# Reading an antibody interface on a DUF370 domain-containing protein

Picture a glutamate on a beta strand, with a tyrosine and several leucines nearby. It sits in the site we are examining on a DUF370 domain-containing protein, and our binder is an antibody Fv. The structures and binding effects that follow may be plausible, but they are all computed and none is measured.

The target: MSLRIPKERKQVLIYTKNHRIEGEIYLVADSKVADELNVRAREFIAVTNAQIYSTHGDTLLHTSDFVTVSKHAIEVLIEQDVSAE

The starting Fv: VH: DVQLQESGPSLVKPSQTLSLTCSVTGDSVRRSPWSWIRKFPGNRLEYMGYVSPFGTLDYNPSLKSRISITRDTSKNQYYLDLNSVTTEDTATYYCANPKHGYWGQGTLVTVSA VL: DIVLTQSPATLSVTPGNSVSLSCRASQSVSSNLHWYQQKSHESPRLLIKAASTLMSGIPSRFSGSGSGTDFTLSINSVETEDFGMYFCQQLFQGPWTFGGGTKLEIK

A model of the two together, with the target as the first chain:
Amino acid sequence: MSLRIPKERKQVLIYTKNHRIEGEIYLVADSKVADELNVRAREFIAVTNAQIYSTHGDTLLHTSDFVTVSKHAIEVLIEQDVSAE
Amino acid sequence: DVQLQESGPSLVKPSQTLSLTCSVTGDSVRRSPWSWIRKFPGNRLEYMGYVSPFGTLDYNPSLKSRISITRDTSKNQYYLDLNSVTTEDTATYYCANPKHGYWGQGTLVTVSA
Amino acid sequence: DIVLTQSPATLSVTPGNSVSLSCRASQSVSSNLHWYQQKSHESPRLLIKAASTLMSGIPSRFSGSGSGTDFTLSINSVETEDFGMYFCQQLFQGPWTFGGGTKLEIK
Repeated sequence: MSLRIPKERKQVLIYTKNHRIEGEIYLVADSKVADELNVRAREFIAVTNAQIYSTHGDTLLHTSDFVTVSKHAIEVLIEQDVSAE
Repeated sequence: DVQLQESGPSLVKPSQTLSLTCSVTGDSVRRSPWSWIRKFPGNRLEYMGYVSPFGTLDYNPSLKSRISITRDTSKNQYYLDLNSVTTEDTATYYCANPKHGYWGQGTLVTVSA
Repeated sequence: DIVLTQSPATLSVTPGNSVSLSCRASQSVSSNLHWYQQKSHESPRLLIKAASTLMSGIPSRFSGSGSGTDFTLSINSVETEDFGMYFCQQLFQGPWTFGGGTKLEIK
């Protein structure tokens, strides 16, 4: 019998040097996105249901069901505020 | 089940603003990009634009000066405003999430003097 | 804008026969191309997602193939319920665009 750890999907906005990425990440329930980013063994983060935009505009450059983003490329990450619901 | 329903006028006069509402059930307007798409007489489909979960707008450049897409998360609705319409804007208008295949029933809007 | 060219514009087929519908992109869209069916007075119905992924509830006689610029929707043993319009749509970059459609009709 395996212990199943609950996970939740979070809407995130990610800024890199040249791109703005909107999508979803999976986190262990009640964990912070910063904790996932600080896990050194995982250098990449998966962003699902992703839209990739240019930094300086609202031009949609690419849509993908799955994008792998280097944690080192992330300059800013914003979570959607679920408490406003 | 996700359901989308368009509402608004079926007849609009030239030079006026076409305003439509999409009511969404079964999902949140905050959690997906939501689009407007129109179908002209002759079966041509045109993607008009969307609003993202973070409020990012992506408009078709051909409509950029005339289009506005907004949302009201408390009503779980999103809206289309298309300014300065002409008879060439006569079409069936759909609210949709085409990435996932969700479409409203469509509403025919006729632009006529 | 990425232009999608569908051919033929009209395809006449006897039920029971198989057909292929073409969609060509003016530049690569990778595999980010959807196939829709639209019958008279109905909303578009998503058949194939991401070039080749069959949507739940779509009969297995439908299949999609291709990547880059050349894409094909195949229907094995066409049934009478399959007649109608078929559209491809790219979702690779904005603005998302549709092909002009192929009308599938009874021969």

Numbering runs sequentially along each chain, with binder residues marked VH or VL. Our glutamate is target E22, hydrogen-bonded by VH S52 and T56 in CDR-H2, while CDR-L3 lies along target residues 60 to 63. We compare each mutant with the incumbent, the best design so far.

## 1. VL F92L

We begin in CDR-L3, where VL F92 rests against target H62 and makes a backbone-to-backbone hydrogen bond with target T63. Carrying F92L, the binder is predicted to outperform the starting design, and it becomes the incumbent.

Leucine keeps both interactions, so the aromatic ring seems unnecessary. The contacts alone don't explain the gain.

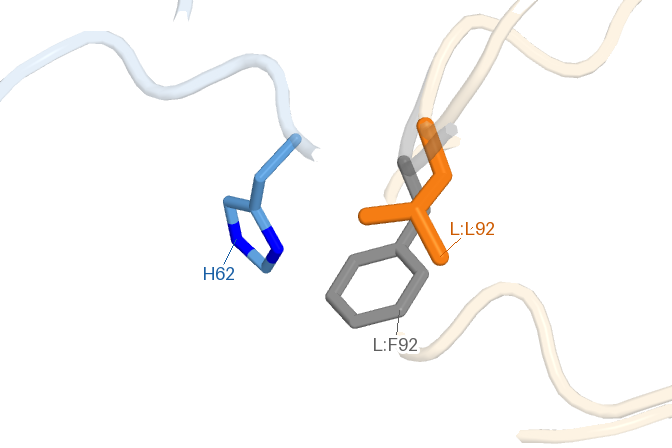
VL F92L beside target H62, with the old side chain in gray, the new one in orange and target residues in blue. These views use one predicted model apiece and draw its polar contacts as dashes; the text counts only contacts that most of the models share.

## 2. VH F54I

VH F54, in CDR-H2, nestles among target Q11, V12, L13, E22, E79 and Q80, and its backbone hydrogen-bonds to that glutamate. When we evaluate F54I, it hurts predicted binding badly.

The mutant cannot be placed reliably on the target. Isoleucine is hydrophobic too, but probably cannot cover the same surface as a flat ring.

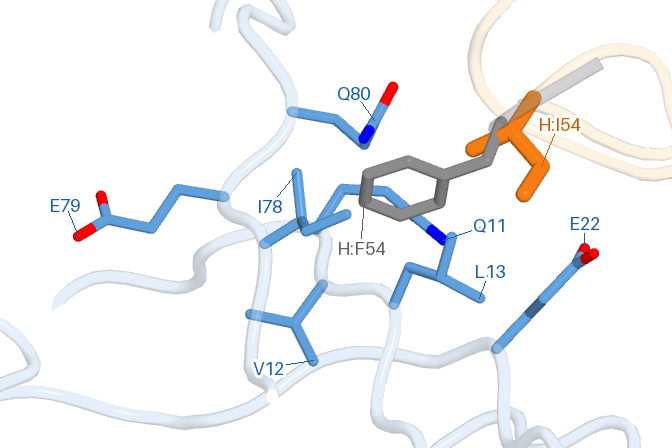
VH F54I with target Q11, V12, L13, E22, I78, E79 and Q80.

## 3. VH L57P / VL L91R

VH L57 only grazes target D58, while VL L91 hydrogen-bonds through its backbone to target T63. With L57P/L91R, the modelled binder holds the target less firmly.

Arginine keeps that bond, and proline makes no consistent contact. Nearby, VH Y50, F54 and T56 lose their packing against target L60, E22 and Y53, respectively. Proline may distort CDR-H2, but we cannot separate the two mutations.

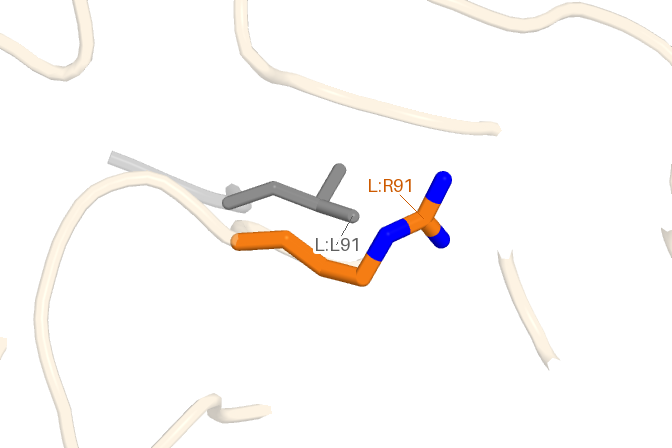
VL L91R, with no target residue near enough to draw.

## 4. VH R30K / VL L91V

VH R30, in CDR-H1, leans on target Q80 and V82 and hydrogen-bonds to Q80 and the D81 backbone. VL L91 has its backbone bond to target T63. Basically, R30K/L91V pushes predicted binding far downward.

No dependable complex emerges. Both mutations look conservative, yet preserving charge and hydrophobicity is apparently not enough. Either could be responsible.

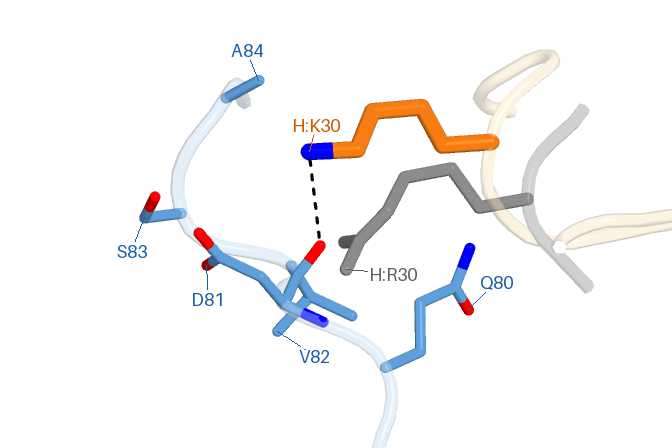
VH R30K with target Q80, D81, V82, S83 and A84.

## 5. VH T56R

VH T56 hydrogen-bonds to target E22 and sits against target Y53. Swapped into the incumbent, T56R severely impairs computed binding.

You might expect a salt bridge with the glutamate, but we get no trustworthy binding geometry. Arginine is probably too long for this spot, and target R20 is close enough that it might repel it.

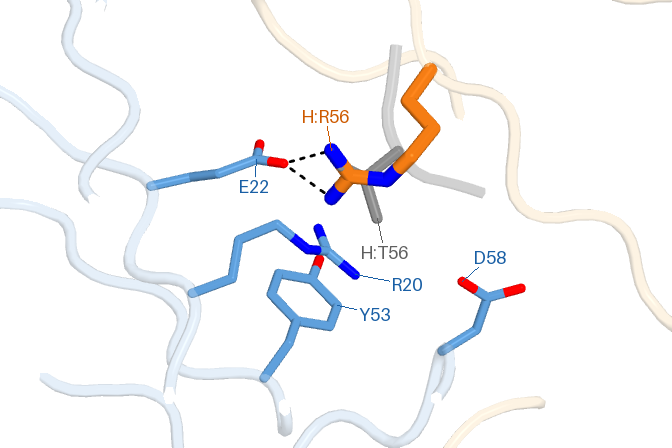
VH T56R with target R20, E22, Y53 and D58.

## 6. VH R30F / VH F54Y

This mutant changes VH R30, along target residues 80 to 82, and VH F54, in its pocket by target L13 and E22. Under R30F/F54Y, predicted affinity drops sharply.

The binder's position becomes uncertain. Phenylalanine gives up arginine's polar tip, and tyrosine adds a hydroxyl that may lack room. We can't say which matters more.

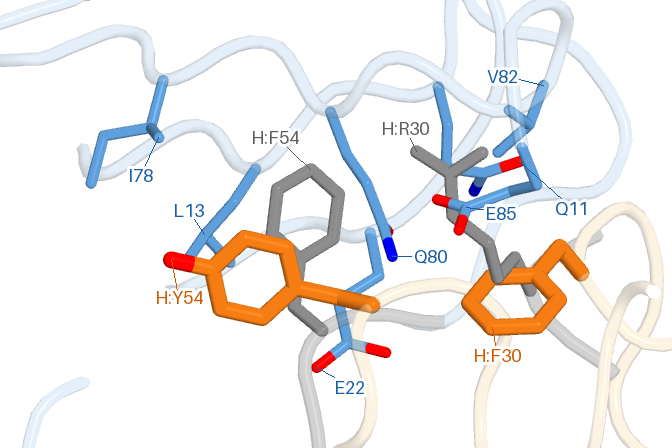
VH F54Y and R30F with target Q11, L13, E22, I78, Q80, V82 and E85.

## 7. VH F54V

Now VH F54 changes alone, in its seat among target residues 11 to 13, E22, E79 and Q80. The binder carrying F54V is predicted to fall far short of the incumbent.

Again, no convincing complex forms. Like isoleucine, valine branches close to the backbone and likely leaves much of the pocket empty.

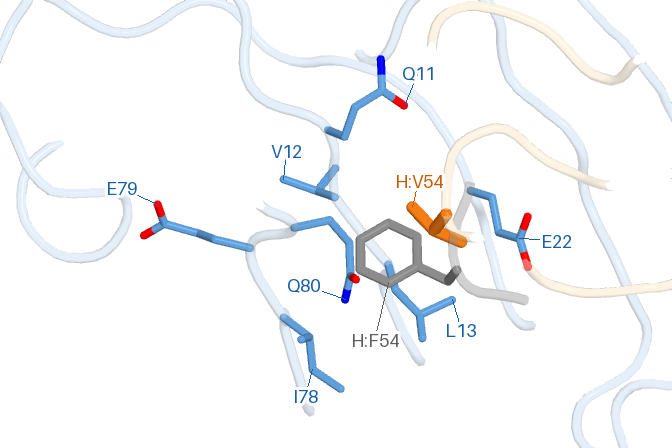
VH F54V with target Q11, V12, L13, E22, I78, E79 and Q80.

## 8. VH D58H / VH K99Q

VH D58 brushes target D58 and L60, and VH K99, in CDR-H3, brushes target N49 and T63. On evaluation, D58H/K99Q hurts modelled binding.

The mutant has no well-defined placement. Two charges disappear together, but such light contacts offer little explanation.

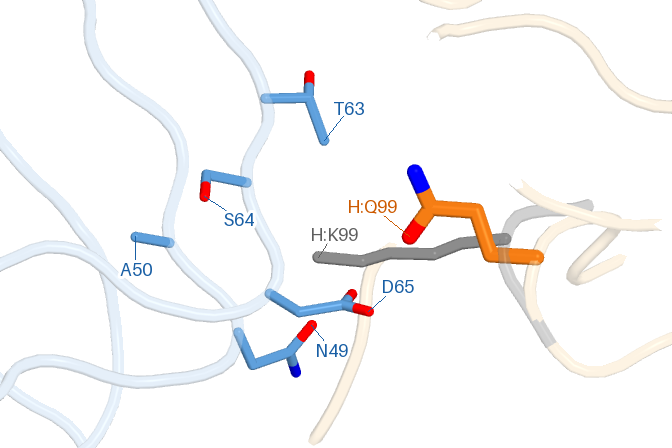
VH K99Q, laid onto the earlier design's pose, with target N49, A50, T63, S64 and D65.

## 9. VH Y50F / VH F54T

VH Y50 hydrogen-bonds to target Q51 and Y53 and presses against Y53 and L60. VH F54 occupies the pocket by target L13. With Y50F/F54T, the binder is expected to grip less firmly.

We have no reliable new contacts to inspect. One mutation removes a hydrogen-bonding hydroxyl and the other a well-packed ring, so either loss could contribute.

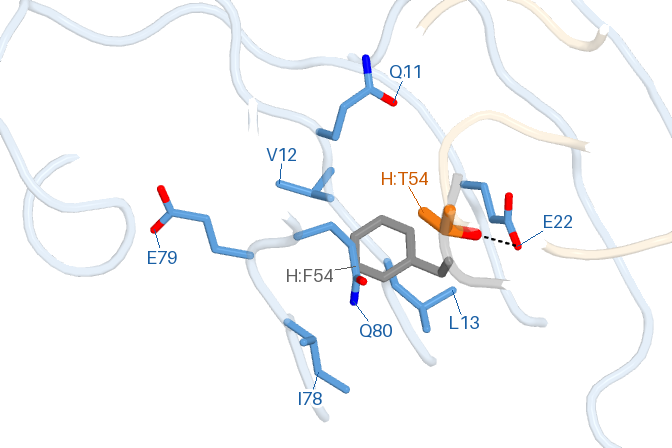
VH F54T with target Q11, V12, L13, E22, I78, E79 and Q80.

## 10. VH R31G / VH F54G

VH R31 makes a backbone hydrogen bond to target Q11 and lies near the like charge of target R9. VH F54 also touches Q11 from its pocket. In short, R31G/F54G sends computed binding steeply down.

The docking is unresolved. Any relief from charge repulsion is presumably outweighed by an emptied pocket or more flexible loops.

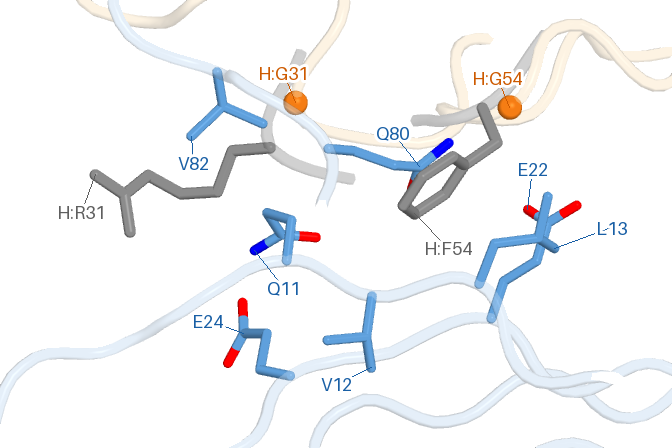
VH F54G and R31G with target Q11, V12, L13, E22, E24, Q80 and V82.

## 11. VH F54Y / VL L92I

Here we change VH F54, beside target L13 and E22, and VL L92, which touches target H62 and pairs backbones with T63. Introduced into the incumbent, F54Y/L92I greatly weakens predicted binding.

No credible arrangement appears. Both mutants containing F54Y fare badly, which casts suspicion on the hydroxyl, although it is never tested alone.

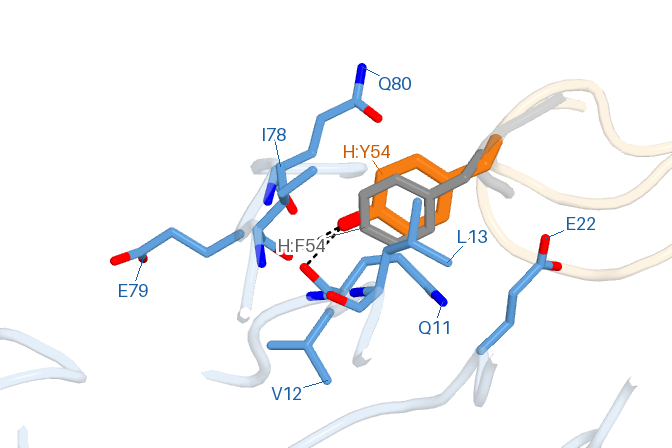
VH F54Y with target Q11, V12, L13, E22, I78, E79 and Q80.

## 12. VH D58L

We return to VH D58 and its faint contact with target D58 and L60. Under D58L, predicted affinity moves upward, and we have a new incumbent.

Leucine settles against target L60. The likely benefit is a nonpolar partner for that leucine, perhaps helped by removing an acid near the target's own aspartate.

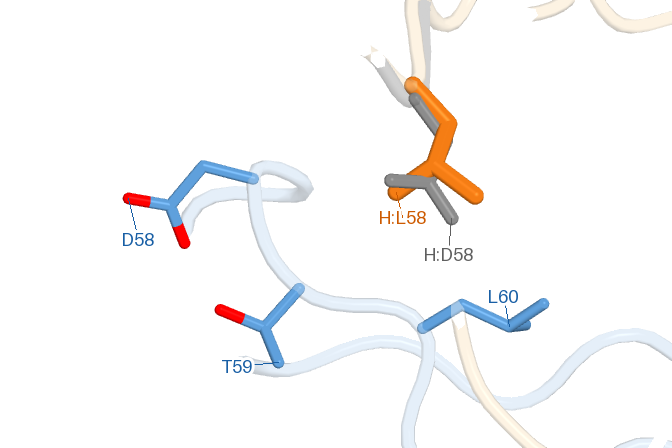
VH D58L with target D58, T59 and L60.

## 13. VH R31S / VH P33I

Both positions lie in CDR-H1. VH R31 has its backbone bond to target Q11, and VH P33 makes no lasting contact. The binder carrying R31S/P33I is predicted to beat the incumbent, and replaces it.

Isoleucine now reaches target Q51, while serine only skims Q11. VH Y50 loses its hydrogen bond to target Q51, and VH F54 its backbone bond to target E22. New packing, or less positive charge near target R9, may compensate, but the credit belongs to the pair.

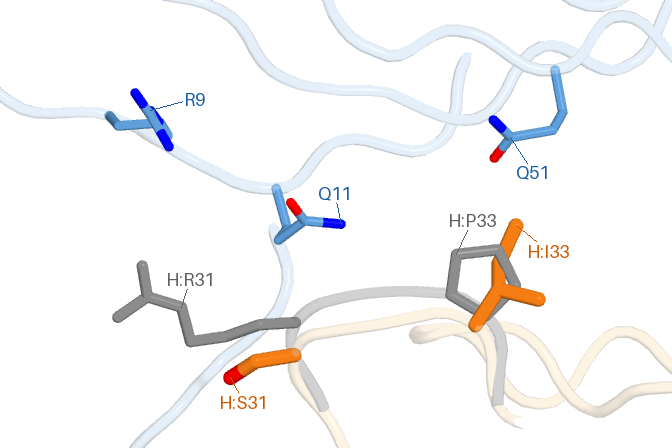
VH R31S and P33I with target R9, Q11 and Q51.

## 14. VH R30L

In this incumbent, VH R30 lies against target Q80, hydrogen-bonds to Q80 and the D81 backbone, and forms a salt bridge with target E85. When evaluated, R30L neither clearly helps nor hurts predicted binding, so the incumbent stays.

Leucine retains only the backbone bond to Q80. The arginine's other contacts seem to add little, perhaps because water competes for them on this loop. That cautions against blaming position 30 alone in the earlier pairs.

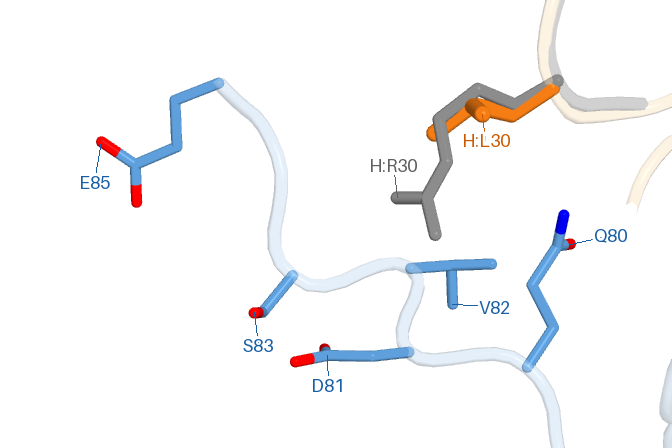
VH R30L with target Q80, D81, V82, S83 and E85.

## 15. VL G94L

VL G94, in CDR-L3, shares a backbone-to-backbone hydrogen bond with target L60. With G94L, the modelled binder holds on less firmly.

Leucine packs against L60, but the backbone bond disappears, as does the bond from VL Q93 to the target L61 backbone. VH L58 trades target T59 for Y53, and VH S31 and F54 gain backbone bonds to target Q11 and E22. Glycine probably permits a close approach that these gains cannot replace.

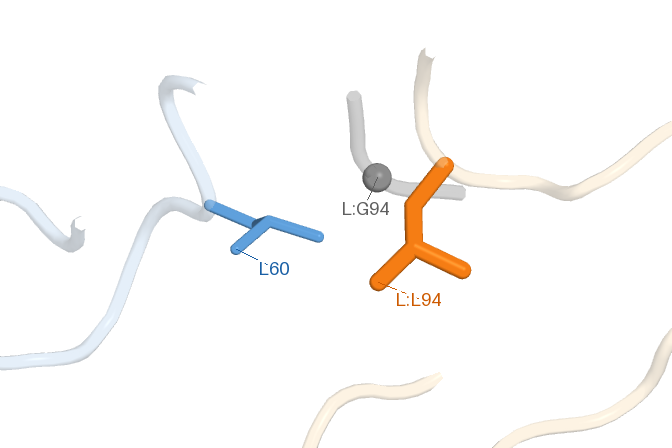
VL G94L beside target L60.

## What the target wants

The best design overall comes from mutant 13 and carries VH R31S/P33I/D58L with VL F92L. It is predicted to bind far better than the start, with moderate confidence in the modelled interface.

Its sequence: VH: DVQLQESGPSLVKPSQTLSLTCSVTGDSVRSSIWSWIRKFPGNRLEYMGYVSPFGTLLYNPSLKSRISITRDTSKNQYYLDLNSVTTEDTATYYCANPKHGYWGQGTLVTVSA VL: DIVLTQSPATLSVTPGNSVSLSCRASQSVSSNLHWYQQKSHESPRLLIKAASTLMSGIPSRFSGSGSGTDFTLSINSVETEDFGMYFCQQLLQGPWTFGGGTKLEIK

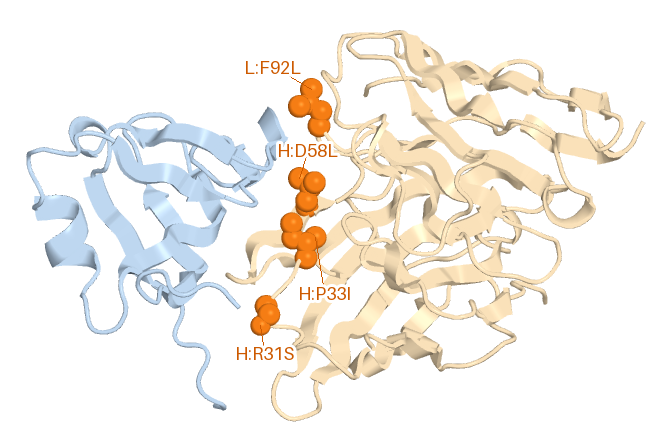
The final complex, with the target in pale blue, the binder in pale orange and side chains that differ from the start as orange spheres.

Above all, the predictions favor phenylalanine at VH 54, in the pocket around target L13 and E22. Every mutant replacing it fares worse, though only isoleucine and valine are tested alone. Next door, they favor keeping small hydroxyl side chains, VH S52 and T56, on target E22, and VH Y50 against target Y53.

Around that core, they favor aliphatic packing: leucine at VH 58 against target L60, leucine at VL 92 against target H62, and isoleucine at VH 33 against target Q51, together with serine at VH 31. CDR-L3 appears to need its backbone close to target residues 60 to 63, with glycine at VL 94.

The changes to avoid, by these predictions, are shrinking the VH 54 ring, putting a long cation at VH 56 and adding bulk at VL 94. The salt bridge from VH R30 to target E85 looks optional.